Design review of a minibinder against a Sesamum latifolium Gag-pol polyprotein

Target sequence, possibly one domain of the polyprotein: MKEVYAIPDRHTRYVATKEFFRTKMTEGTSVQEHGVKMLSLVEKLEDLKAGFNNDTYVNVILQSLPPSFDPFIVNFNMNGLEKSINELINMLVQYEAMIKKPVSSVLVGEVSTSKAKGKSVRR

Starting binder, 68 residues: QSEARRIYRENRREREKVLAAIDEIPDDDDEGGEDELEFLIRAYEAITKRYARKLRRYRRRRRRRRRQ

Folding the sequences together gives this model.
Amino acid sequence: MKEVYAIPDRHTRYVATKEFFRTKMTEGTSVQEHGVKMLSLVEKLEDLKAGFNNDTYVNVILQSLPPSFDPFIVNFNMNGLEKSINELINMLVQYEAMIKKPVSSVLVGEVSTSKAKGKSVRR
Amino acid sequence: QSEARRIYRENRREREKVLAAIDEIPDDDDEGGEDELEFLIRAYEAITKRYARKLRRYRRRRRRRRRQ
Repeated sequence: MKEVYAIPDRHTRYVATKEFFRTKMTEGTSVQEHGVKMLSLVEKLEDLKAGFNNDTYVNVILQSLPPSFDPFIVNFNMNGLEKSINELINMLVQYEAMIKKPVSSVLVGEVSTSKAKGKSVRR
Repeated sequence: QSEARRIYRENRREREKVLAAIDEIPDDDDEGGEDELEFLIRAYEAITKRYARKLRRYRRRRRRRRRQ
């Protein structure tokens, strides 16, 4: 039974599986960095023959995100999107860039209407 | 829609309870830890399937309302 010893033991698969399910996005990291980490964990599971289907991978990755991603997750699920892990990570990177846009004051229309006042300036 | 966010939050709470239970399994486990992890993963998947069913029902209701 020598070839059986080349297969990772049960404890190793257990530890890797637990790590995958409990990993959360670290504060201060980008979702791209987190995506790379999650992909490495998926690869580890696949190498250990302890992998899951794509739906499980996607759900765990979405669950690992901080609350600021909740609008993305609700929309992703409401539209029934079916994406690979790489496609999902690309979408998350674009979403993160969108929510990190500087708050522009260009709509500071606090004076967008010159109303009130000298409306009759041409007289 | 607020209903869509409510459905999500309820399901997220259930899944977070499962993840918290996974986190509490000792790292130096025996067969009990492996069996518990398998059970919790099945629970996680069941909760996720229930969420998908609720969303499908919600999407059908929205389509019917839109046609009114």

The site was largely helical, running from the target's basic Arg10, Lys18 and Arg22, past aromatic Tyr14 and Phe21 and polar Asn59 and Gln63, to Asp70, Val74, Asn77 and Met78. The binder met it with two helices and their connecting loop. Nothing was measured in the lab: every structure and outcome here was computed. Each trial mutated the current lead, the best binder so far, and was compared with it.

Trial 1. With leucine 19 to tyrosine in helix 1 and glycine 33 to tryptophan in helix 2, predicted binding weakened. Tyr19 kept leucine's contacts with target Phe21 and Gln63, and Trp33 reached target His11, Tyr14 and Val15, where glycine had only grazed Tyr14. However, binder Glu16 lost target Lys24 and Gln63. The added bulk may have shifted the fit, though neither mutation could be singled out.

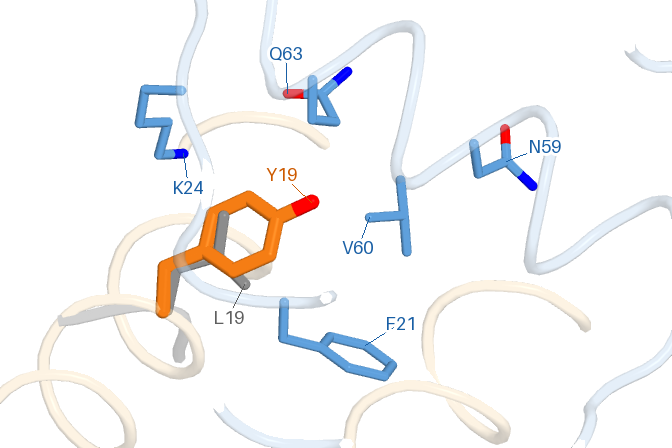
Leucine 19 to tyrosine near target Phe21 and Gln63, with the old side chain gray, the new one orange and target residues blue. The close-ups each come from a single predicted structure, whose polar contacts are dashed; a bond that most other predictions lack is treated as absent in the text.

Trial 2. Under aspartate 23 to tyrosine, in helix 1, the modelled interaction was essentially unaffected. A salt bridge to target Arg22 became packing against it, while binder Glu38 gained a bridge to target Arg10 and binder Ile25 lost its backbone bond to Lys18. These exchanges may have cancelled out.

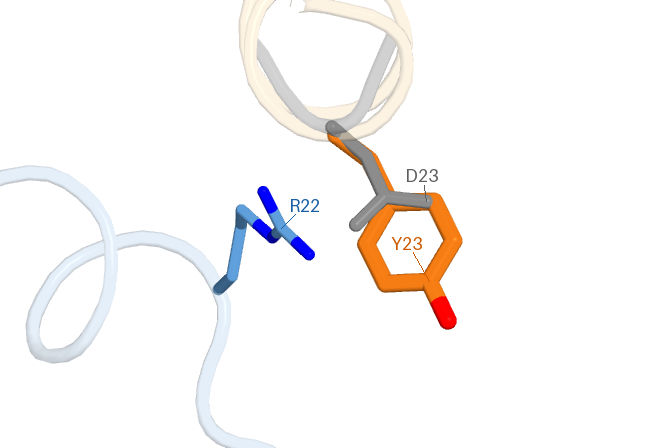
Aspartate 23 to tyrosine beside target Arg22.

Trial 3. The variant with leucine 37 to isoleucine and tyrosine 51 to alanine, both in helix 2, was a weaker predicted binder. Ile37 still lay against target Tyr14 and Thr17, but Ala51 gave up tyrosine's hydrogen bond and packing with target Asn77. Binder Glu16 again lost its partners. Shortening residue 51 was a plausible but unisolated cause.

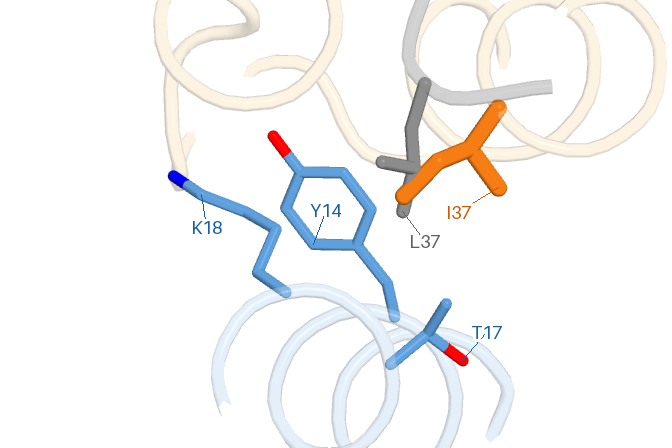
Leucine 37 to isoleucine beside target Tyr14, Thr17 and Lys18.

Trial 4. Given leucine 37 to valine, the variant was expected to roughly equal the current lead. The shorter side chain kept target Tyr14 but no longer reached Thr17. Binder Ile22 left target Phe21, perhaps offset by new polar contacts from binder Glu34 and Glu38 to target His11 and Arg10.

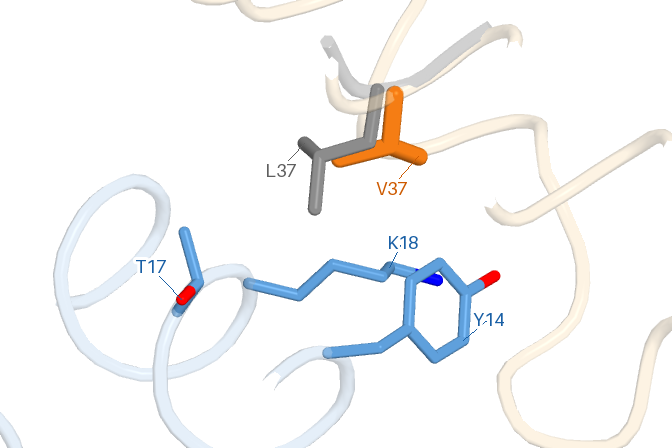
Leucine 37 to valine beside target Tyr14, Thr17 and Lys18.

Trial 5. When isoleucine 25 to leucine was introduced in the loop, the predicted complex was tighter, and it became the current lead. The residue kept its backbone hydrogen bond to target Lys18 and stopped packing on Tyr14, so the contacts did not explain the gain. Leucine, which branches farther from the backbone, may have suited the loop's shape better.

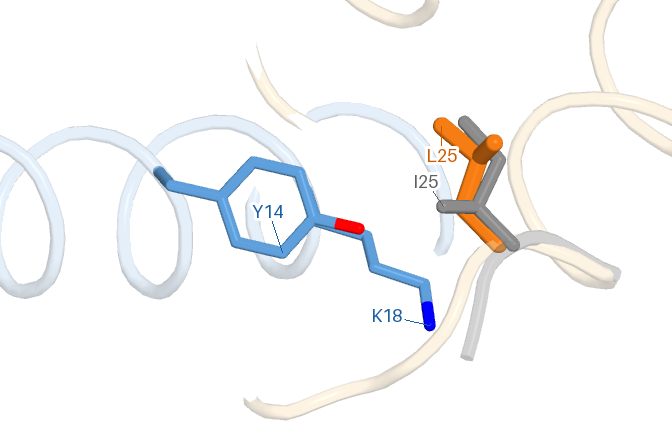
Isoleucine 25 to leucine near target Tyr14 and Lys18.

Trial 6. Aspartate 29 to methionine in the loop was evaluated with tyrosine 58 to alanine in helix 2, and predicted binding stayed about level. Aspartate had scarcely reached target Tyr14, whereas Met29 lay across Arg10, His11 and Tyr14. Ala58 still touched target Met78, but its smaller surface may have cancelled a gain in the loop.

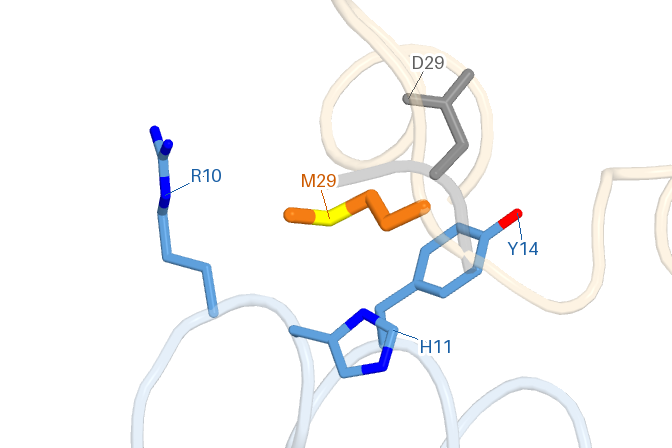
Aspartate 29 to methionine beside target Arg10, His11 and Tyr14.

Trial 7. With aspartate 29 to methionine and tyrosine 58 to methionine, predicted binding improved, and both were carried forward. Met29 made the same contacts as in trial 6, and Met58 took over tyrosine's packing on target Met78. The two trials differed only at position 58, suggesting that a long, flexible, nonpolar side chain served Met78 better than a methyl group. The contribution of Met29 was not isolated.

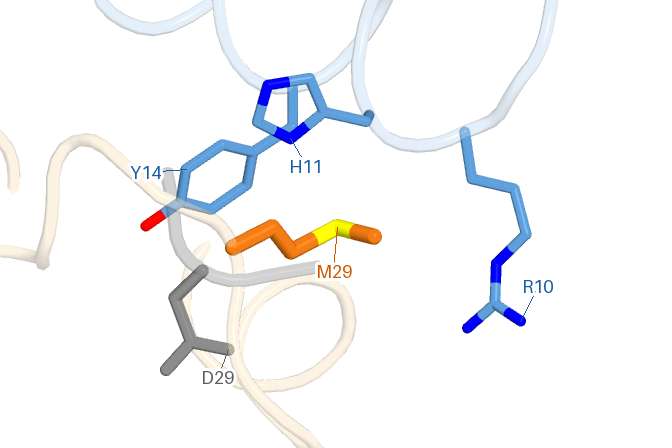
Aspartate 29 to methionine with target Arg10, His11 and Tyr14.

Trial 8. Under tyrosine 8 to asparagine, in helix 1, the computed interaction was little changed. Tyrosine had hydrogen-bonded to target Asp70 and covered Asp70, Ile73 and Val74; asparagine retained only Val74. Other contacts were lost too, but binder Arg12 gained a backbone bond with target Gln63 and binder Arg59 reached target Asn79 and Gly80, possibly compensating.

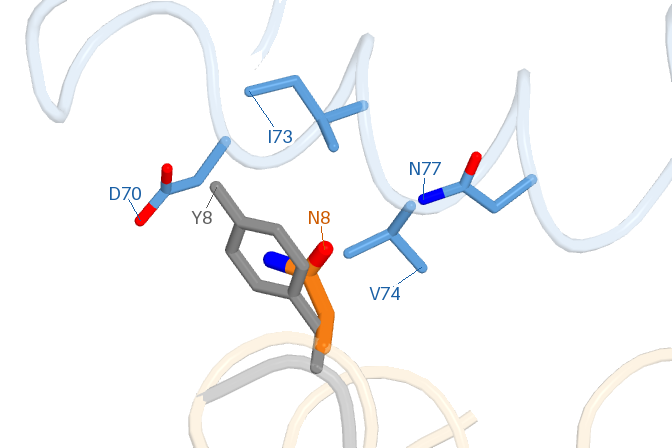
Tyrosine 8 to asparagine near target Asp70, Ile73 and Val74.

Trial 9. The variant with arginine 12 to glutamine in helix 1 and tyrosine 51 to serine was modelled as a weaker binder. Neutral Gln12 lost arginine's salt bridge to target Asp70 and its hydrogen bonds to the backbone of Gln63 and Leu65. Ser51 made no lasting contact where tyrosine had held target Asn77. Either loss could have been responsible, though both variants with a small residue 51 had now fallen behind.

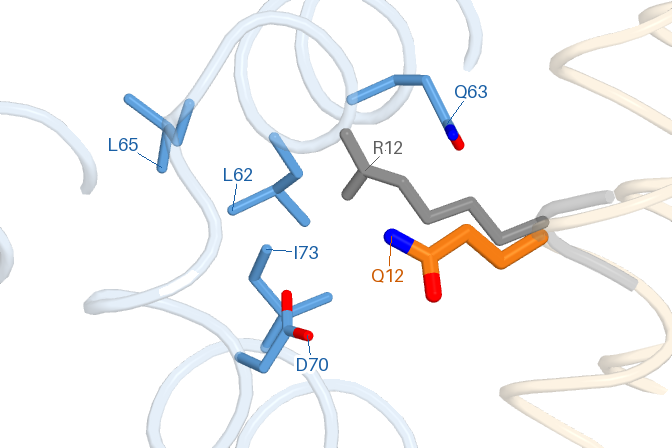
Arginine 12 to glutamine near target Gln63, Leu65 and Asp70.

Trial 10. Given tyrosine 8 to histidine and arginine 15 to leucine, both in helix 1, the variant was expected to surpass the current lead, and replaced it. His8 preserved the hydrogen bond to target Asp70 and the packing on Asp70, Ile73 and Val74 with a smaller ring. Leu15 rested on target Gln63 without arginine's hydrogen bond. Leucine may have fitted there more economically, but the credit belonged to the pair.

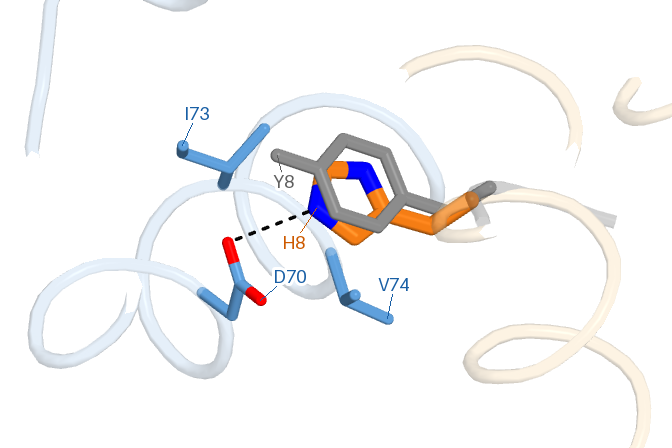
Tyrosine 8 to histidine against target Asp70, Ile73 and Val74.

Trial 11. When leucine 25 to isoleucine and proline 26 to leucine were introduced in the loop, the predicted complex was weaker. Ile25 lost hold of target Lys18. Leu26 packed on target Tyr14, Thr17 and Lys18 but lacked proline's backbone hydrogen bonds to Tyr14 and Lys18. Removing the rigid proline may have reshaped the loop, although undoing trial 5 could itself account for the decline.

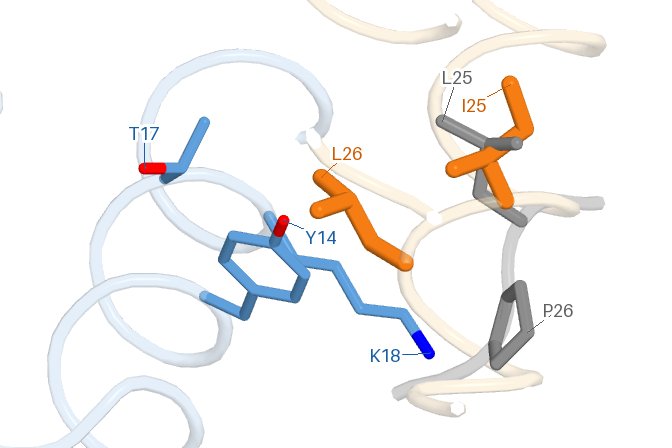
Proline 26 to leucine and leucine 25 to isoleucine near target Tyr14, Thr17 and Lys18, with the old binder laid onto the new pose.

Trial 12. Tyrosine 51 to lysine was evaluated alone and was predicted to bind about as strongly as the current lead. It traded packing on target Asn77 for a hydrogen bond to Asn59. Unlike alanine and serine, lysine could still reach the target, so length may have mattered more than the ring.

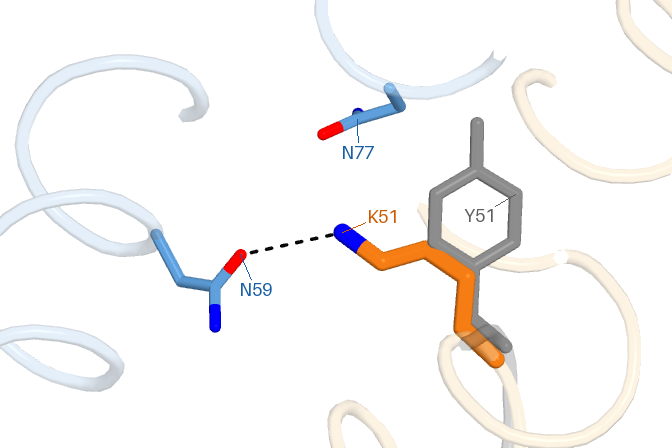
Tyrosine 51 to lysine with target Asn59 and Asn77.

Trial 13. With arginine 12 to lysine and, in helix 2, tyrosine 44 to phenylalanine, predicted binding was essentially unchanged. Lys12 kept the salt bridge to target Asp70 but lost the bond to Leu65. Phe44 stayed on target Phe21 and Val60, and packed on Asn59 instead of hydrogen-bonding to its backbone. The hydroxyl appeared dispensable.

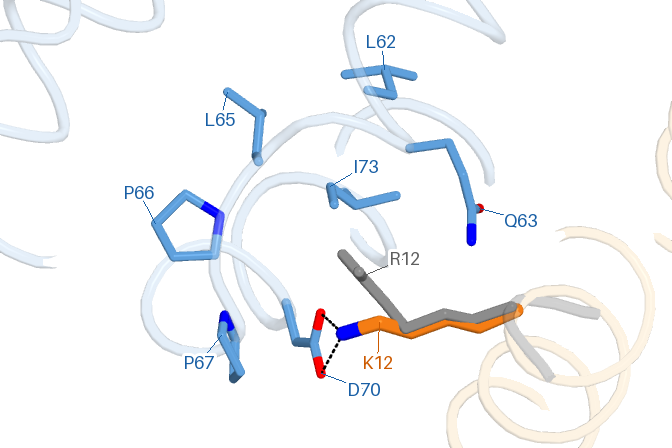
Arginine 12 to lysine near target Gln63, Leu65 and Asp70.

Trial 14. Under glutamate 16 to serine in helix 1 and glutamate 45 to glutamine in helix 2, the modelled interaction held roughly steady. Ser16 lost the salt bridge to target Lys24 but still hydrogen-bonded to Gln63, and Gln45 kept the bond to target Thr56. Neither charge seemed essential, which cautioned against blaming trials 1 and 3 on the lost Lys24 bridge alone.

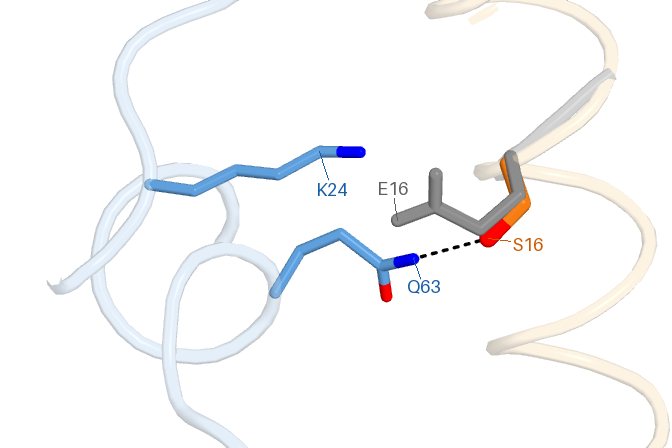
Glutamate 16 to serine beside target Lys24 and Gln63.

Trial 15. The variant with arginine 5 to tyrosine in helix 1 and arginine 62 to aspartate in helix 2 was much like the current lead in predicted binding. Tyr5 added target Pro71 to the existing Val74 contact, while residue 62 only brushed target Met78 in either form. Both positions were probably peripheral.

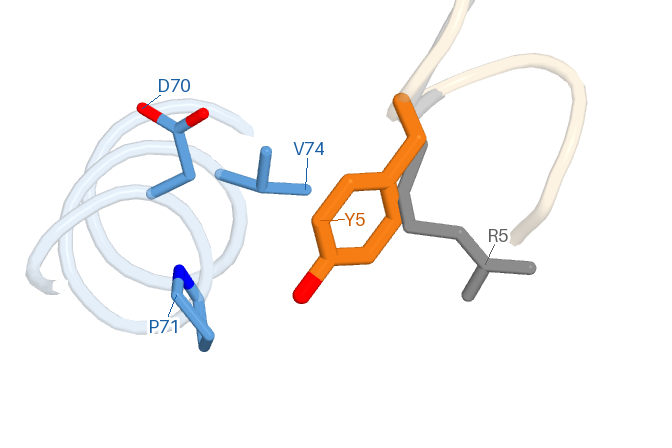
Arginine 5 to tyrosine near target Pro71 and Val74.

Trial 16. Given aspartate 28 to threonine in the loop and glutamate 45 to asparagine, the variant was expected to about match the current lead. Thr28 settled against target His11, which aspartate had hardly touched. Asn45 maintained the hydrogen bond to target Thr56, whose hydroxyl can pair with an acid or an amide.

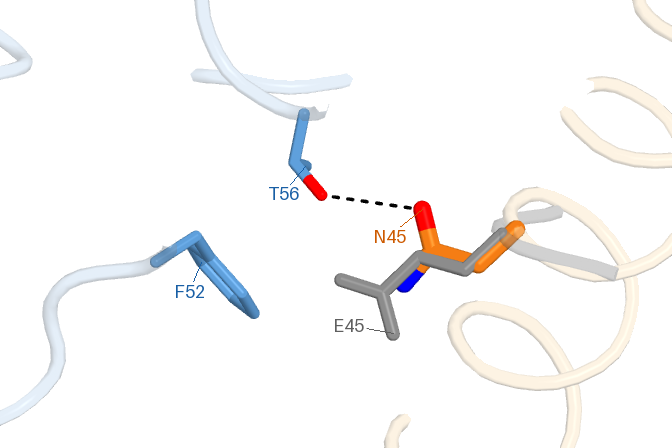
Glutamate 45 to asparagine near target Phe52 and Thr56.

Trial 17. When glycine 33 to serine and leucine 55 to phenylalanine were introduced in helix 2, the predicted complex was tighter, and both were kept. Ser33 hydrogen-bonded to and packed on target Tyr14, which glycine had merely skimmed. Phe55 covered target Met78 as well as Asn77, while binder Tyr51 drew away from Asn77. Aromatic rings pack well on methionine, but either mutation could have supplied the gain.

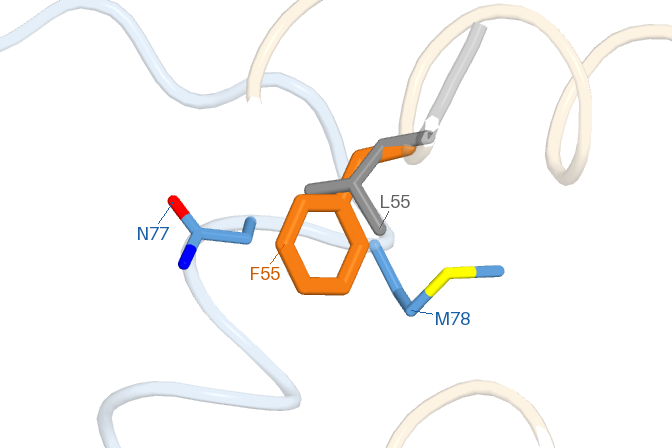
Leucine 55 to phenylalanine against target Asn77 and Met78.

Trial 18. Glutamate 45 to glutamine was evaluated with threonine 48 to serine, also in helix 2, and computed binding was about the same. Gln45 kept the hydrogen bond to target Thr56 without the packing, and Ser48, lacking threonine's methyl, nearly lost target Asn59. Those packing contacts apparently contributed little.

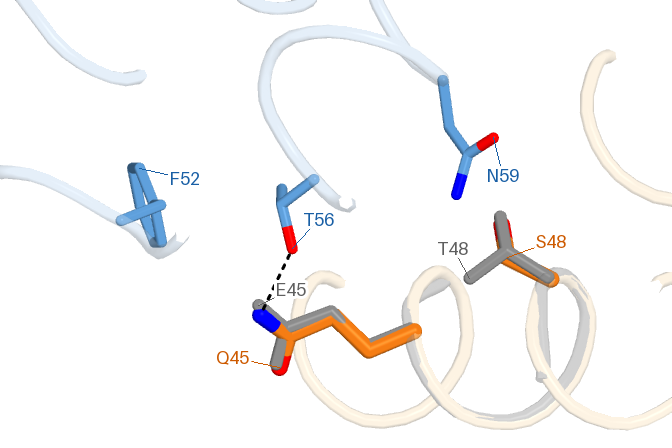
Glutamate 45 to glutamine and threonine 48 to serine near target Phe52, Thr56 and Asn59.

Trial 19. With arginine 12 to histidine and glutamate 45 to glutamine, predicted binding was again about unchanged. His12 gave up target Asp70 and Leu65 but hydrogen-bonded to and packed on Gln63, while Gln45 still bonded to target Thr56. Position 12 thus seemed able to do without its salt bridge if it engaged Gln63 instead.

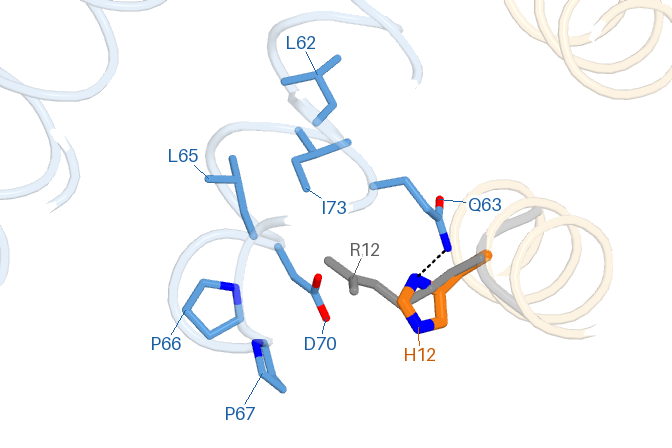
Arginine 12 to histidine near target Gln63, Leu65 and Asp70.

The best design came from trial 17 and carried His8, Leu15, Leu25, Met29, Ser33, Phe55 and Met58. Its interface was confidently modelled, and its predicted binding was far better than that of the starting binder.

Final sequence: QSEARRIHRENRRELEKVLAAIDELPDDMDEGSEDELEFLIRAYEAITKRYARKFRRMRRRRRRRRRQ

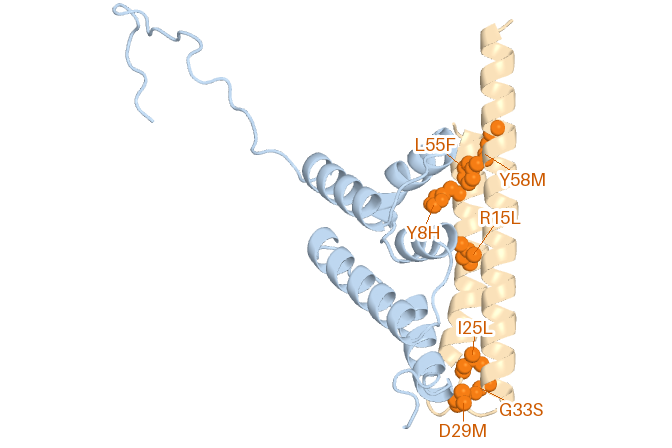
The final complex, with the target pale blue, the binder pale orange and side chains that differ from the start as orange spheres.

The predictions favored close packing at both ends of the site. Around target Tyr14 and Lys18, they favored binder Leu25 and Pro26 with their backbone hydrogen bonds, alongside Met29, a small polar Ser33 and an aliphatic residue 37. Around target Asn77 and Met78, they favored substantial nonpolar side chains, Phe55 and Met58. Of these, only Leu25, and methionine over alanine at 58, were isolated as gains.

In between, the best model placed binder Leu19, Ile22, Ile41 and an aromatic residue 44 on target Phe21, Leu15 on Gln63, and His8 on Asp70, Ile73 and Val74. Binder position 12 suited a side chain that held target Asp70 or Gln63, and position 45 a hydrogen-bond partner for Thr56. Individual salt bridges were often replaceable.

The combinations to avoid, on these predictions, were bulky aromatics at both 19 and 33, isoleucine at 25 with the loss of Pro26, and a small residue at 51 paired with Ile37 or Gln12.